User: What is the target, and where is its site?

Reply: It is a DUF86 domain-containing protein from the Parcubacteria group, possibly just one domain. The site spans helices and adjoining loops.

User: Here are the sequences.

Target: MIFHSMDPELKRKIQRLQGYFNDLSPYLDMDTDALLGNKEKLASMERFFQLMADEAFDTNSAIAYELGNEIPESNRSTFIVLSDLGVLERNFAEKIAGSAGVRNAIIHDYEKLQKKKLIEDIKKFVELYKEYIKILINRFVQEK

Starting binder, a 72-residue minibinder: SELRRLLEGLTAEQIKEAFALYAAEKYPDDDPDVGEAAADWVSDMTKDDLIELFTSGVLSEELAIAALRRVQ

The two are predicted to dock like this:
Amino acid sequence: MIFHSMDPELKRKIQRLQGYFNDLSPYLDMDTDALLGNKEKLASMERFFQLMADEAFDTNSAIAYELGNEIPESNRSTFIVLSDLGVLERNFAEKIAGSAGVRNAIIHDYEKLQKKKLIEDIKKFVELYKEYIKILINRFVQEK
Amino acid sequence: SELRRLLEGLTAEQIKEAFALYAAEKYPDDDPDVGEAAADWVSDMTKDDLIELFTSGVLSEELAIAALRRVQ
Repeated sequence: MIFHSMDPELKRKIQRLQGYFNDLSPYLDMDTDALLGNKEKLASMERFFQLMADEAFDTNSAIAYELGNEIPESNRSTFIVLSDLGVLERNFAEKIAGSAGVRNAIIHDYEKLQKKKLIEDIKKFVELYKEYIKILINRFVQEK
Repeated sequence: SELRRLLEGLTAEQIKEAFALYAAEKYPDDDPDVGEAAADWVSDMTKDDLIELFTSGVLSEELAIAALRRVQ
């Protein structure tokens, strides 16, 4: 199976994913207490994380279909399927799959009284997303 | 209250299990992993954090009580 010639749409998905990661960057360096005191910036951080996570689920599903003709059953499982296909190391995939929990907390308002936890979890998962994006670019975007 | 009484009588792990059940019941048309994702979100919470979450007014009290009774 040859993977160096990927669908242009997959490349575009990975570029959008990197774009959302870059949109998060200004907030990652802010102190947690500063974010807690600025509702507009916190809301932006939440929205960009949600967009990044949703794009990752879509990108993972596109990769899973391209490489293995698989359709993952859930957002969380999209990462696990990539480990089954050898794109991600298993322990890494299991860790980053937890980001679906943060995304759902935002969508379902679980985080309203837990904003400090939300900020710290986002910062933690964004570090995993940085490595994840690097893996995807090296595997599916960079030319030989 | 009934909600607080139930919470105080359960372990943190039982309350986390109840939260997964709550999410699955509350959002039956969501992504199939909604309960599992809920469990991930609360996995590092202390019992005090969980009590704050359940008593916050954010959750449906009826569904929360039902979920807590299922894990007793």

The starting design is our first baseline. Mutations are always in the binder, and the residues they touch are the target's.

Reply: All structures and binding effects here are computed estimates, not measurements.

User: The first trial combines A23V, Y27G, V42I and V58S. Tyr27 packs against His108 and Tyr110, Val58 against Asp109 and Lys112. Should binding be worse?

Reply: Yes, the prediction is far worse, with no reliable pose. Losing a ring and a hydrophobic side chain may strip away packing.

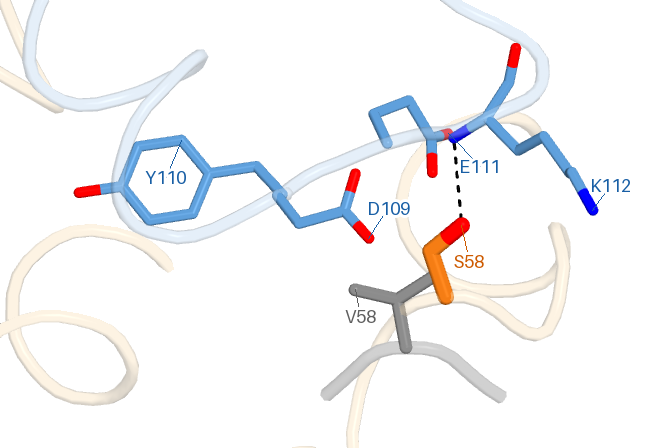
V58S near target Asp109 and Lys112, with the old side chain gray, the new orange and target residues blue. In every panel, a dashed line is a polar contact in that particular model; the text goes by what most predictions agree on, which may be fewer bonds.

User: Do F19Y, D33E, D40N and E52D weaken binding? The original residues contact Tyr110, Ser74 and Arg76, Arg76, and Gln114, respectively.

Reply: Yes, predicted binding is much weaker and placement uncertain. Neutralizing Asp40 removes a salt-bridge partner for Arg76, one possible cause.

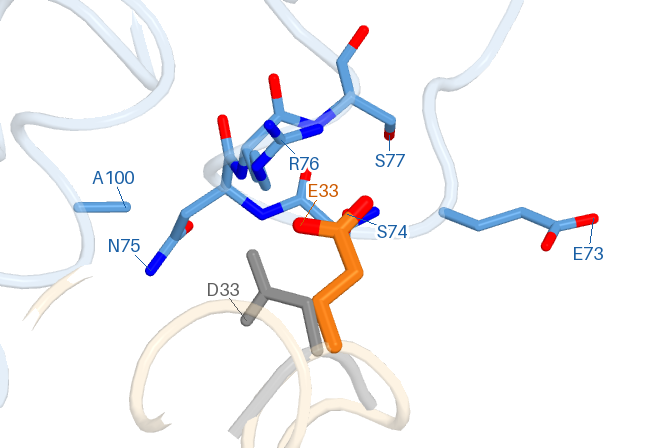
D33E, overlaid on the earlier pose, near target Ser74 and Arg76.

User: Phe19 packs on Tyr110, which Leu53 grazes. How do F19Q and L53K compare?

Reply: They are predicted to bind far worse, without a dependable pose. Polar replacements may suit this aromatic neighbor poorly.

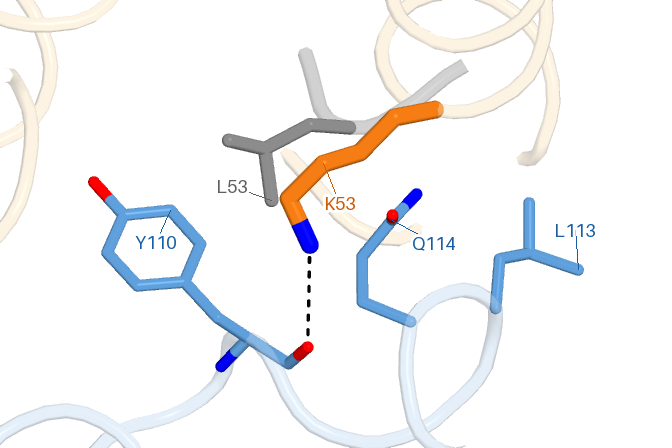
L53K near target Tyr110, Leu113 and Gln114.

User: Should F19W with A37G bind worse? Besides Phe19's ring contact, Ala37 brushes Ala100, Gly101 and Asn104.

Reply: Yes, worse is expected, and the pose is uncertain. Tryptophan might crowd the site, or glycine loosen the binder's third helix.

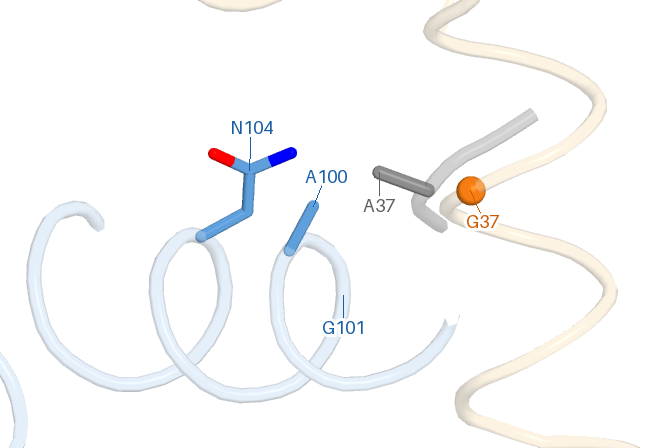
A37G near target Ala100, Gly101 and Asn104.

User: Asp30 hydrogen-bonds to His108, while Ala38 has no consistent partner. Do D30G and A38N weaken binding?

Reply: Yes, in the prediction. Asn38 hydrogen-bonds to Asn104 and Tyr110, but Gly30 loses His108. Binder Tyr27, Asp31 and Glu36 also lose contacts, perhaps outweighing the gains.

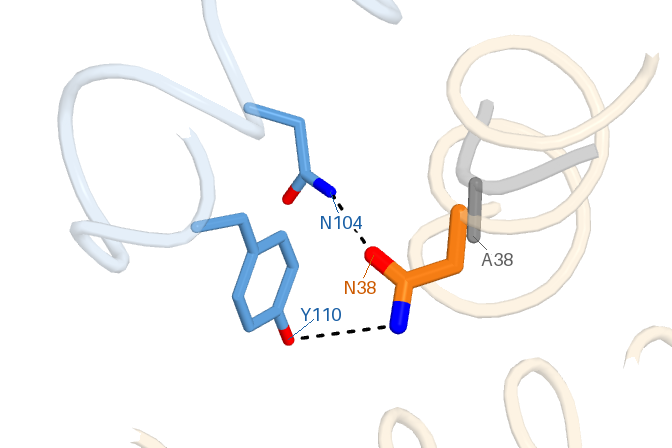
A38N near target Asn104 and Tyr110.

User: How do K26R and A37D compare? Lys26 has no steady contact, and Ala37 only light ones.

Reply: Predicted binding is comparable, so the baseline stays. Asp37 forms a salt bridge with Arg76, hydrogen-bonds to Asn104 and packs on Ala100 and Gly101. Burying a charge may offset those gains.

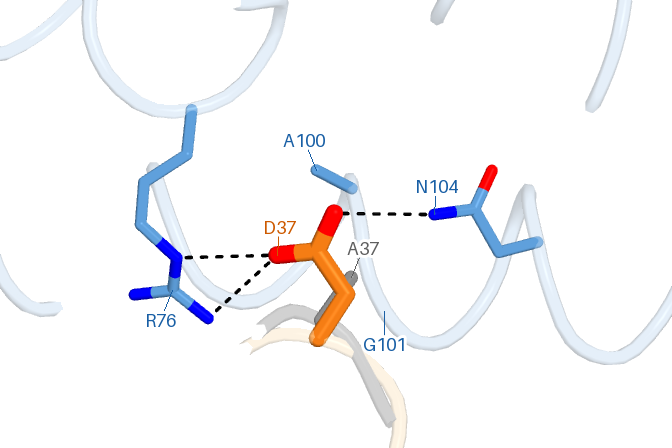
A37D near target Arg76, Ala100, Gly101 and Asn104.

User: Should Y27W, D30E, V34F and A37D bind worse? Tyr27 and Asp30 engage His108, Val34 skims Asn104 and His108, and Ala37 brushes Asn104.

Reply: No, they are predicted to bind far better, and this becomes the baseline. Trp27 keeps packing on His108 and Tyr110 and adds a hydrogen bond to His108. Glu30 retains its own, and Phe34 packs against Asn104 and His108. Asp37 pairs with Arg76 as binder Glu36 lets go. Larger side chains plausibly enclose His108 better, though no mutation is isolated.

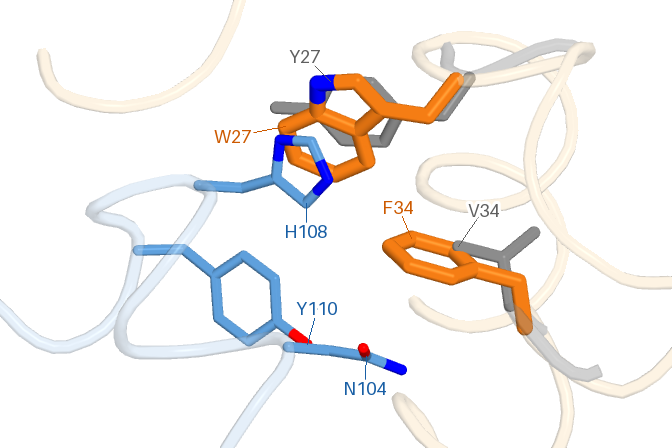
Y27W and V34F near target Asn104, His108 and Tyr110.

User: Do E30A, F34L, M45R and S56V weaken it? Glu30 and Phe34 contact His108, Met45 lies against Gln114 and Lys117, and Ser56 against Leu113.

Reply: Yes, greatly, by prediction, leaving no trustworthy pose. His108 may lose support, and Arg45 could repel Lys117.

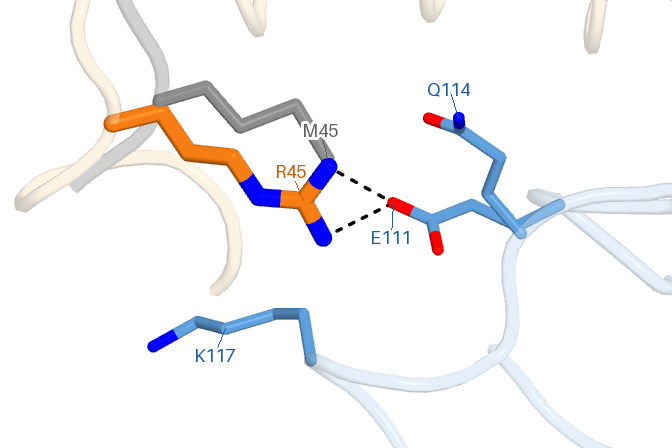
M45R near target Glu111, Gln114 and Lys117.

User: How do W27Y and W41E compare? Trp27 holds His108 and Tyr110. Trp41 packs on Gly101, Val102, Ala105, Tyr110, Glu111, Gln114 and Lys117.

Reply: Computed binding is far worse, with no settled pose. Tyr27 allows docking in the starting design, so the likelier cause is a charge replacing Trp41's broad ring.

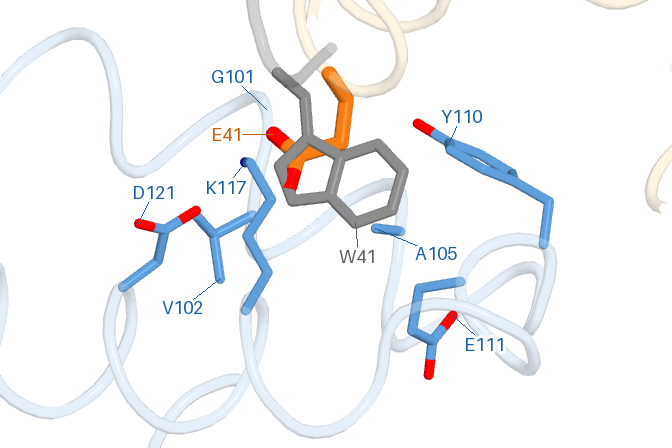
W41E near target Val102, Ala105, Tyr110 and Lys117.

User: Neither Val42 nor Ser60 steadily touches the target. Should V42A with S60D bind worse?

Reply: No, it should bind better according to the prediction, and both mutations join the baseline. Neither new residue makes steady contact, though binder Val58 shifts from Lys112 to Leu113. The contacts do not clearly explain the gain.

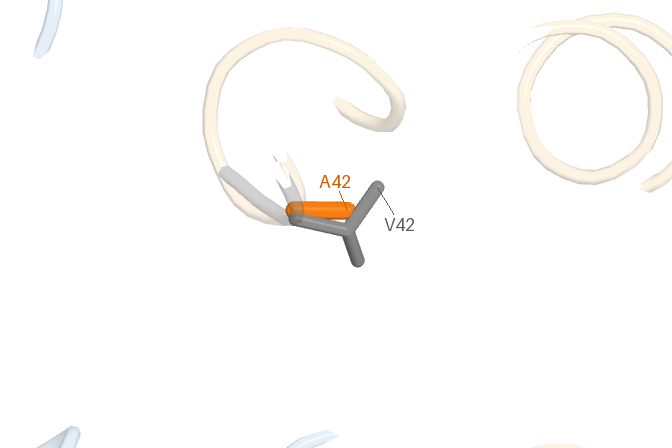
V42A, with no target residue close enough to draw.

User: Do D33E, D37L, D40P and L53A weaken binding? Asp33 hydrogen-bonds to Ser74, Asp37 and Asp40 pair with Arg76, and Leu53 grazes Tyr110.

Reply: Yes, the modelled binding is much weaker, with no credible pose. Both charge partners of Arg76 disappear, and proline may disrupt the binder's helix.

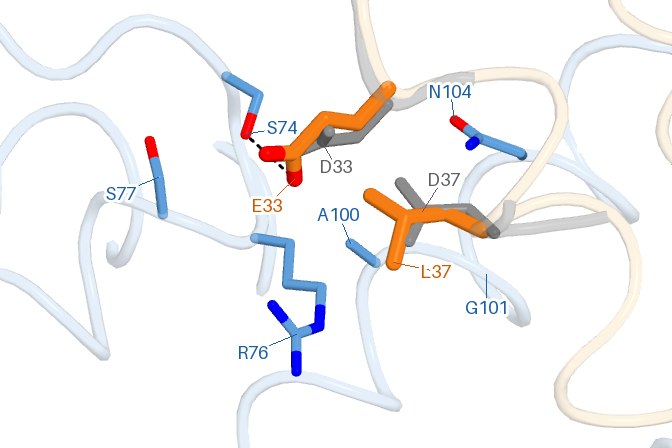
D37L and D33E near target Ser74, Arg76 and Asn104.

User: Glu30 hydrogen-bonds to His108, and Ala38 just reaches Tyr110. How do E30D and A38G compare?

Reply: They are predicted to bind far worse. Asp30 now hardly reaches His108, and binder Asp37 and Trp41 lose some packing. Aspartate makes that bond in the starting design, so its shorter reach may matter only in this setting, or Gly38 may unsettle the helix.

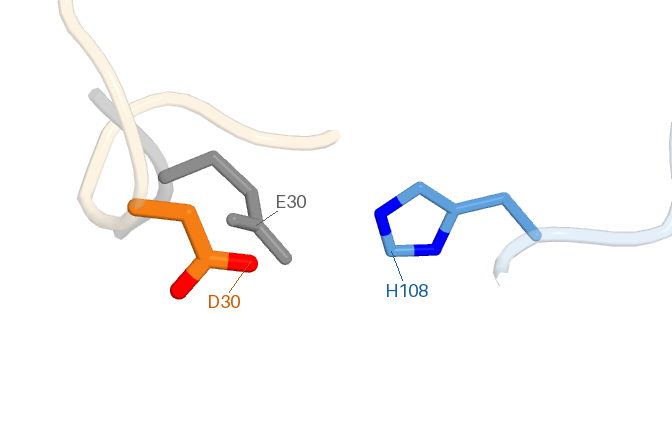
E30D near target His108.

User: Should F19M, E36D, D44T and S56H bind worse? Phe19 touches Tyr110, Glu36 grazes Arg76, Asp44 pairs with Lys117 near Asp121, and Ser56 meets Leu113.

Reply: Yes, predicted binding is worse. Met19 and His56 keep their partners, while Asp36 has none. Thr44 trades the salt bridge for a hydrogen bond, possibly costing more than it saves in repulsion from Asp121.

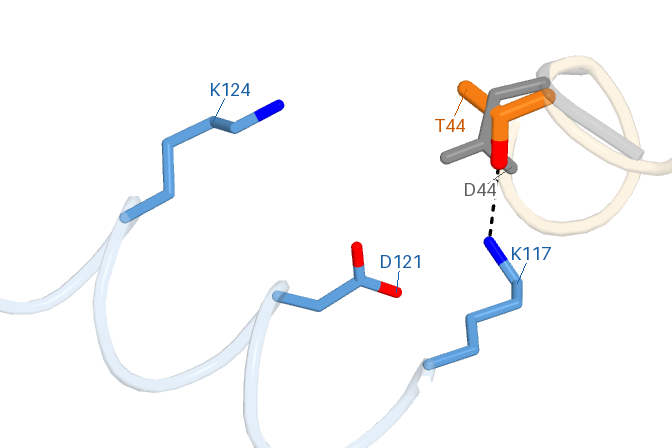
D44T near target Lys117, Asp121 and Lys124.

User: Do W27Y, F34S, W41I and S56L weaken it? Trp27 and Phe34 flank His108, Trp41 contacts Val102, Ala105 and their neighbors, and Ser56 meets Leu113.

Reply: Yes, a large loss is predicted, with placement unresolved. Aromatic surface shrinks at three positions, probably leaving too little packing.

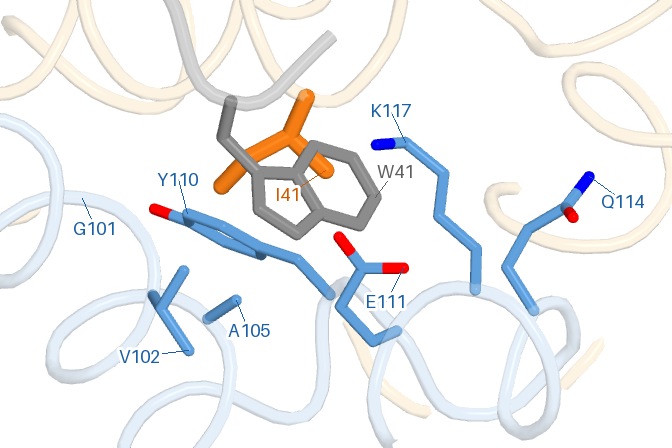
W41I near target Val102, Ala105, Tyr110 and Lys117.

User: Asp37 pairs with Arg76, and Met45 packs on Gln114 and Lys117. How do D37R and M45E compare?

Reply: Expected binding is far worse, without a convincing pose. Arg37 may repel Arg76, and Glu45 may pack less well than methionine.

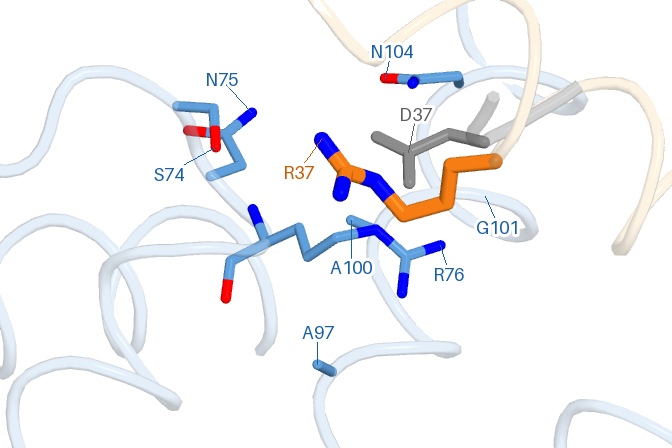
D37R, overlaid on the earlier pose, near target Arg76 and Asn104.

User: Should D33E with E52M bind worse? Asp33 hydrogen-bonds to Ser74, and Glu52 brushes Leu113 and Gln114.

Reply: Yes, the prediction is worse. Both replacements keep the same contacts, which leaves the decline unexplained.

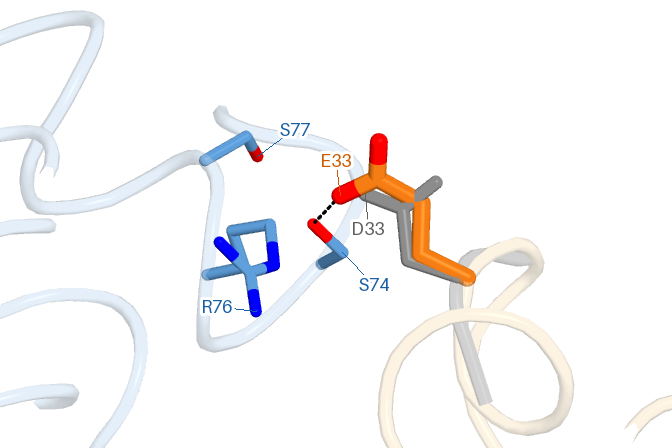
D33E near target Ser74, Arg76 and Ser77.

User: Do F19R and F34M weaken binding? Phe19 rests on Tyr110, Phe34 on Asn104 and His108.

Reply: Yes, predicted binding drops sharply and the pose is unreliable. Flexible chains may substitute poorly for flat rings here.

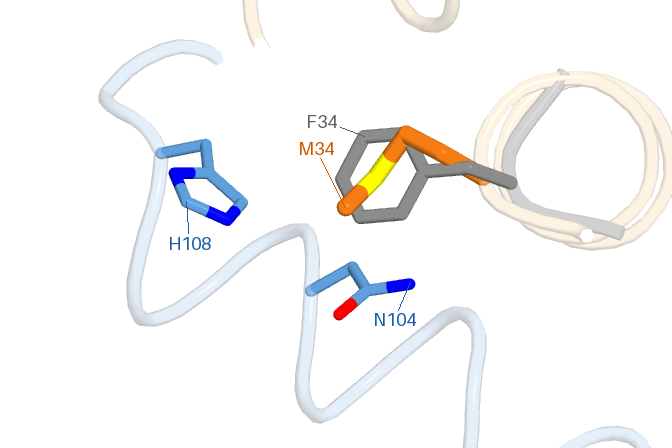
F34M near target Asn104 and His108.

User: How do E30Y, D31S, F34N and E36D compare? Glu30 and Phe34 contact His108, Asp31 touches Ser74 and hydrogen-bonds to Asn75's backbone, and Glu36 grazes Arg76.

Reply: They are computed to bind far worse. Tyr30 packs on His108 without hydrogen bonding, Ser31 loses its partners, and Asn34 exchanges packing for a hydrogen bond to Asn104. The binder's loop probably grips less well.

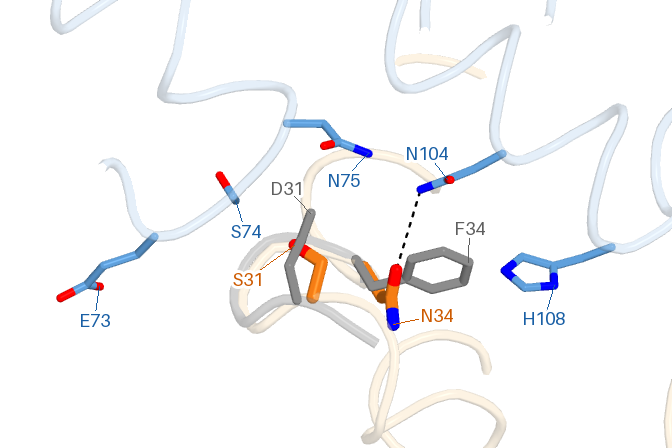
F34N and D31S near target Ser74, Asn75, Asn104 and His108.

User: Which design is best overall?

Reply: The one carrying Y27W, D30E, V34F, A37D, V42A and S60D. It is predicted to bind far better than the start, with a confidently modelled interface.

Final binder: SELRRLLEGLTAEQIKEAFALYAAEKWPDEDPDFGEDAADWASDMTKDDLIELFTSGVLDEELAIAALRRVQ

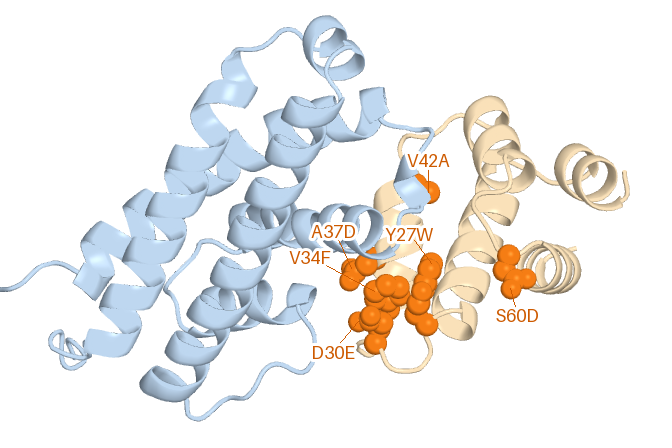
The final complex, with the target pale blue, the binder pale orange and changed side chains as orange spheres.

User: What does this target want from a binder?

Reply: The predictions favor aromatic packing flanked by acidic side chains. Binder Trp41 covers the patch around target Val102 and Ala105, with binder Met45 against Gln114 and Lys117. Binder Trp27, Phe34 and hydrogen-bonding Glu30 surround His108, while binder Phe19 and Val58 meet Tyr110.

Among the binder's aspartates, 37 and 40 pair with Arg76, 44 pairs with Lys117, and 31 and 33 hold the Ser74–Asn75 loop. Ala42 and Asp60 are favored together, without steady contact.

The predictions argue against shrinking the rings, placing positive charges near Arg76 or Lys117, and putting glycine or proline in the binder's third helix. Every trial changes several residues, so these individual preferences remain inferences.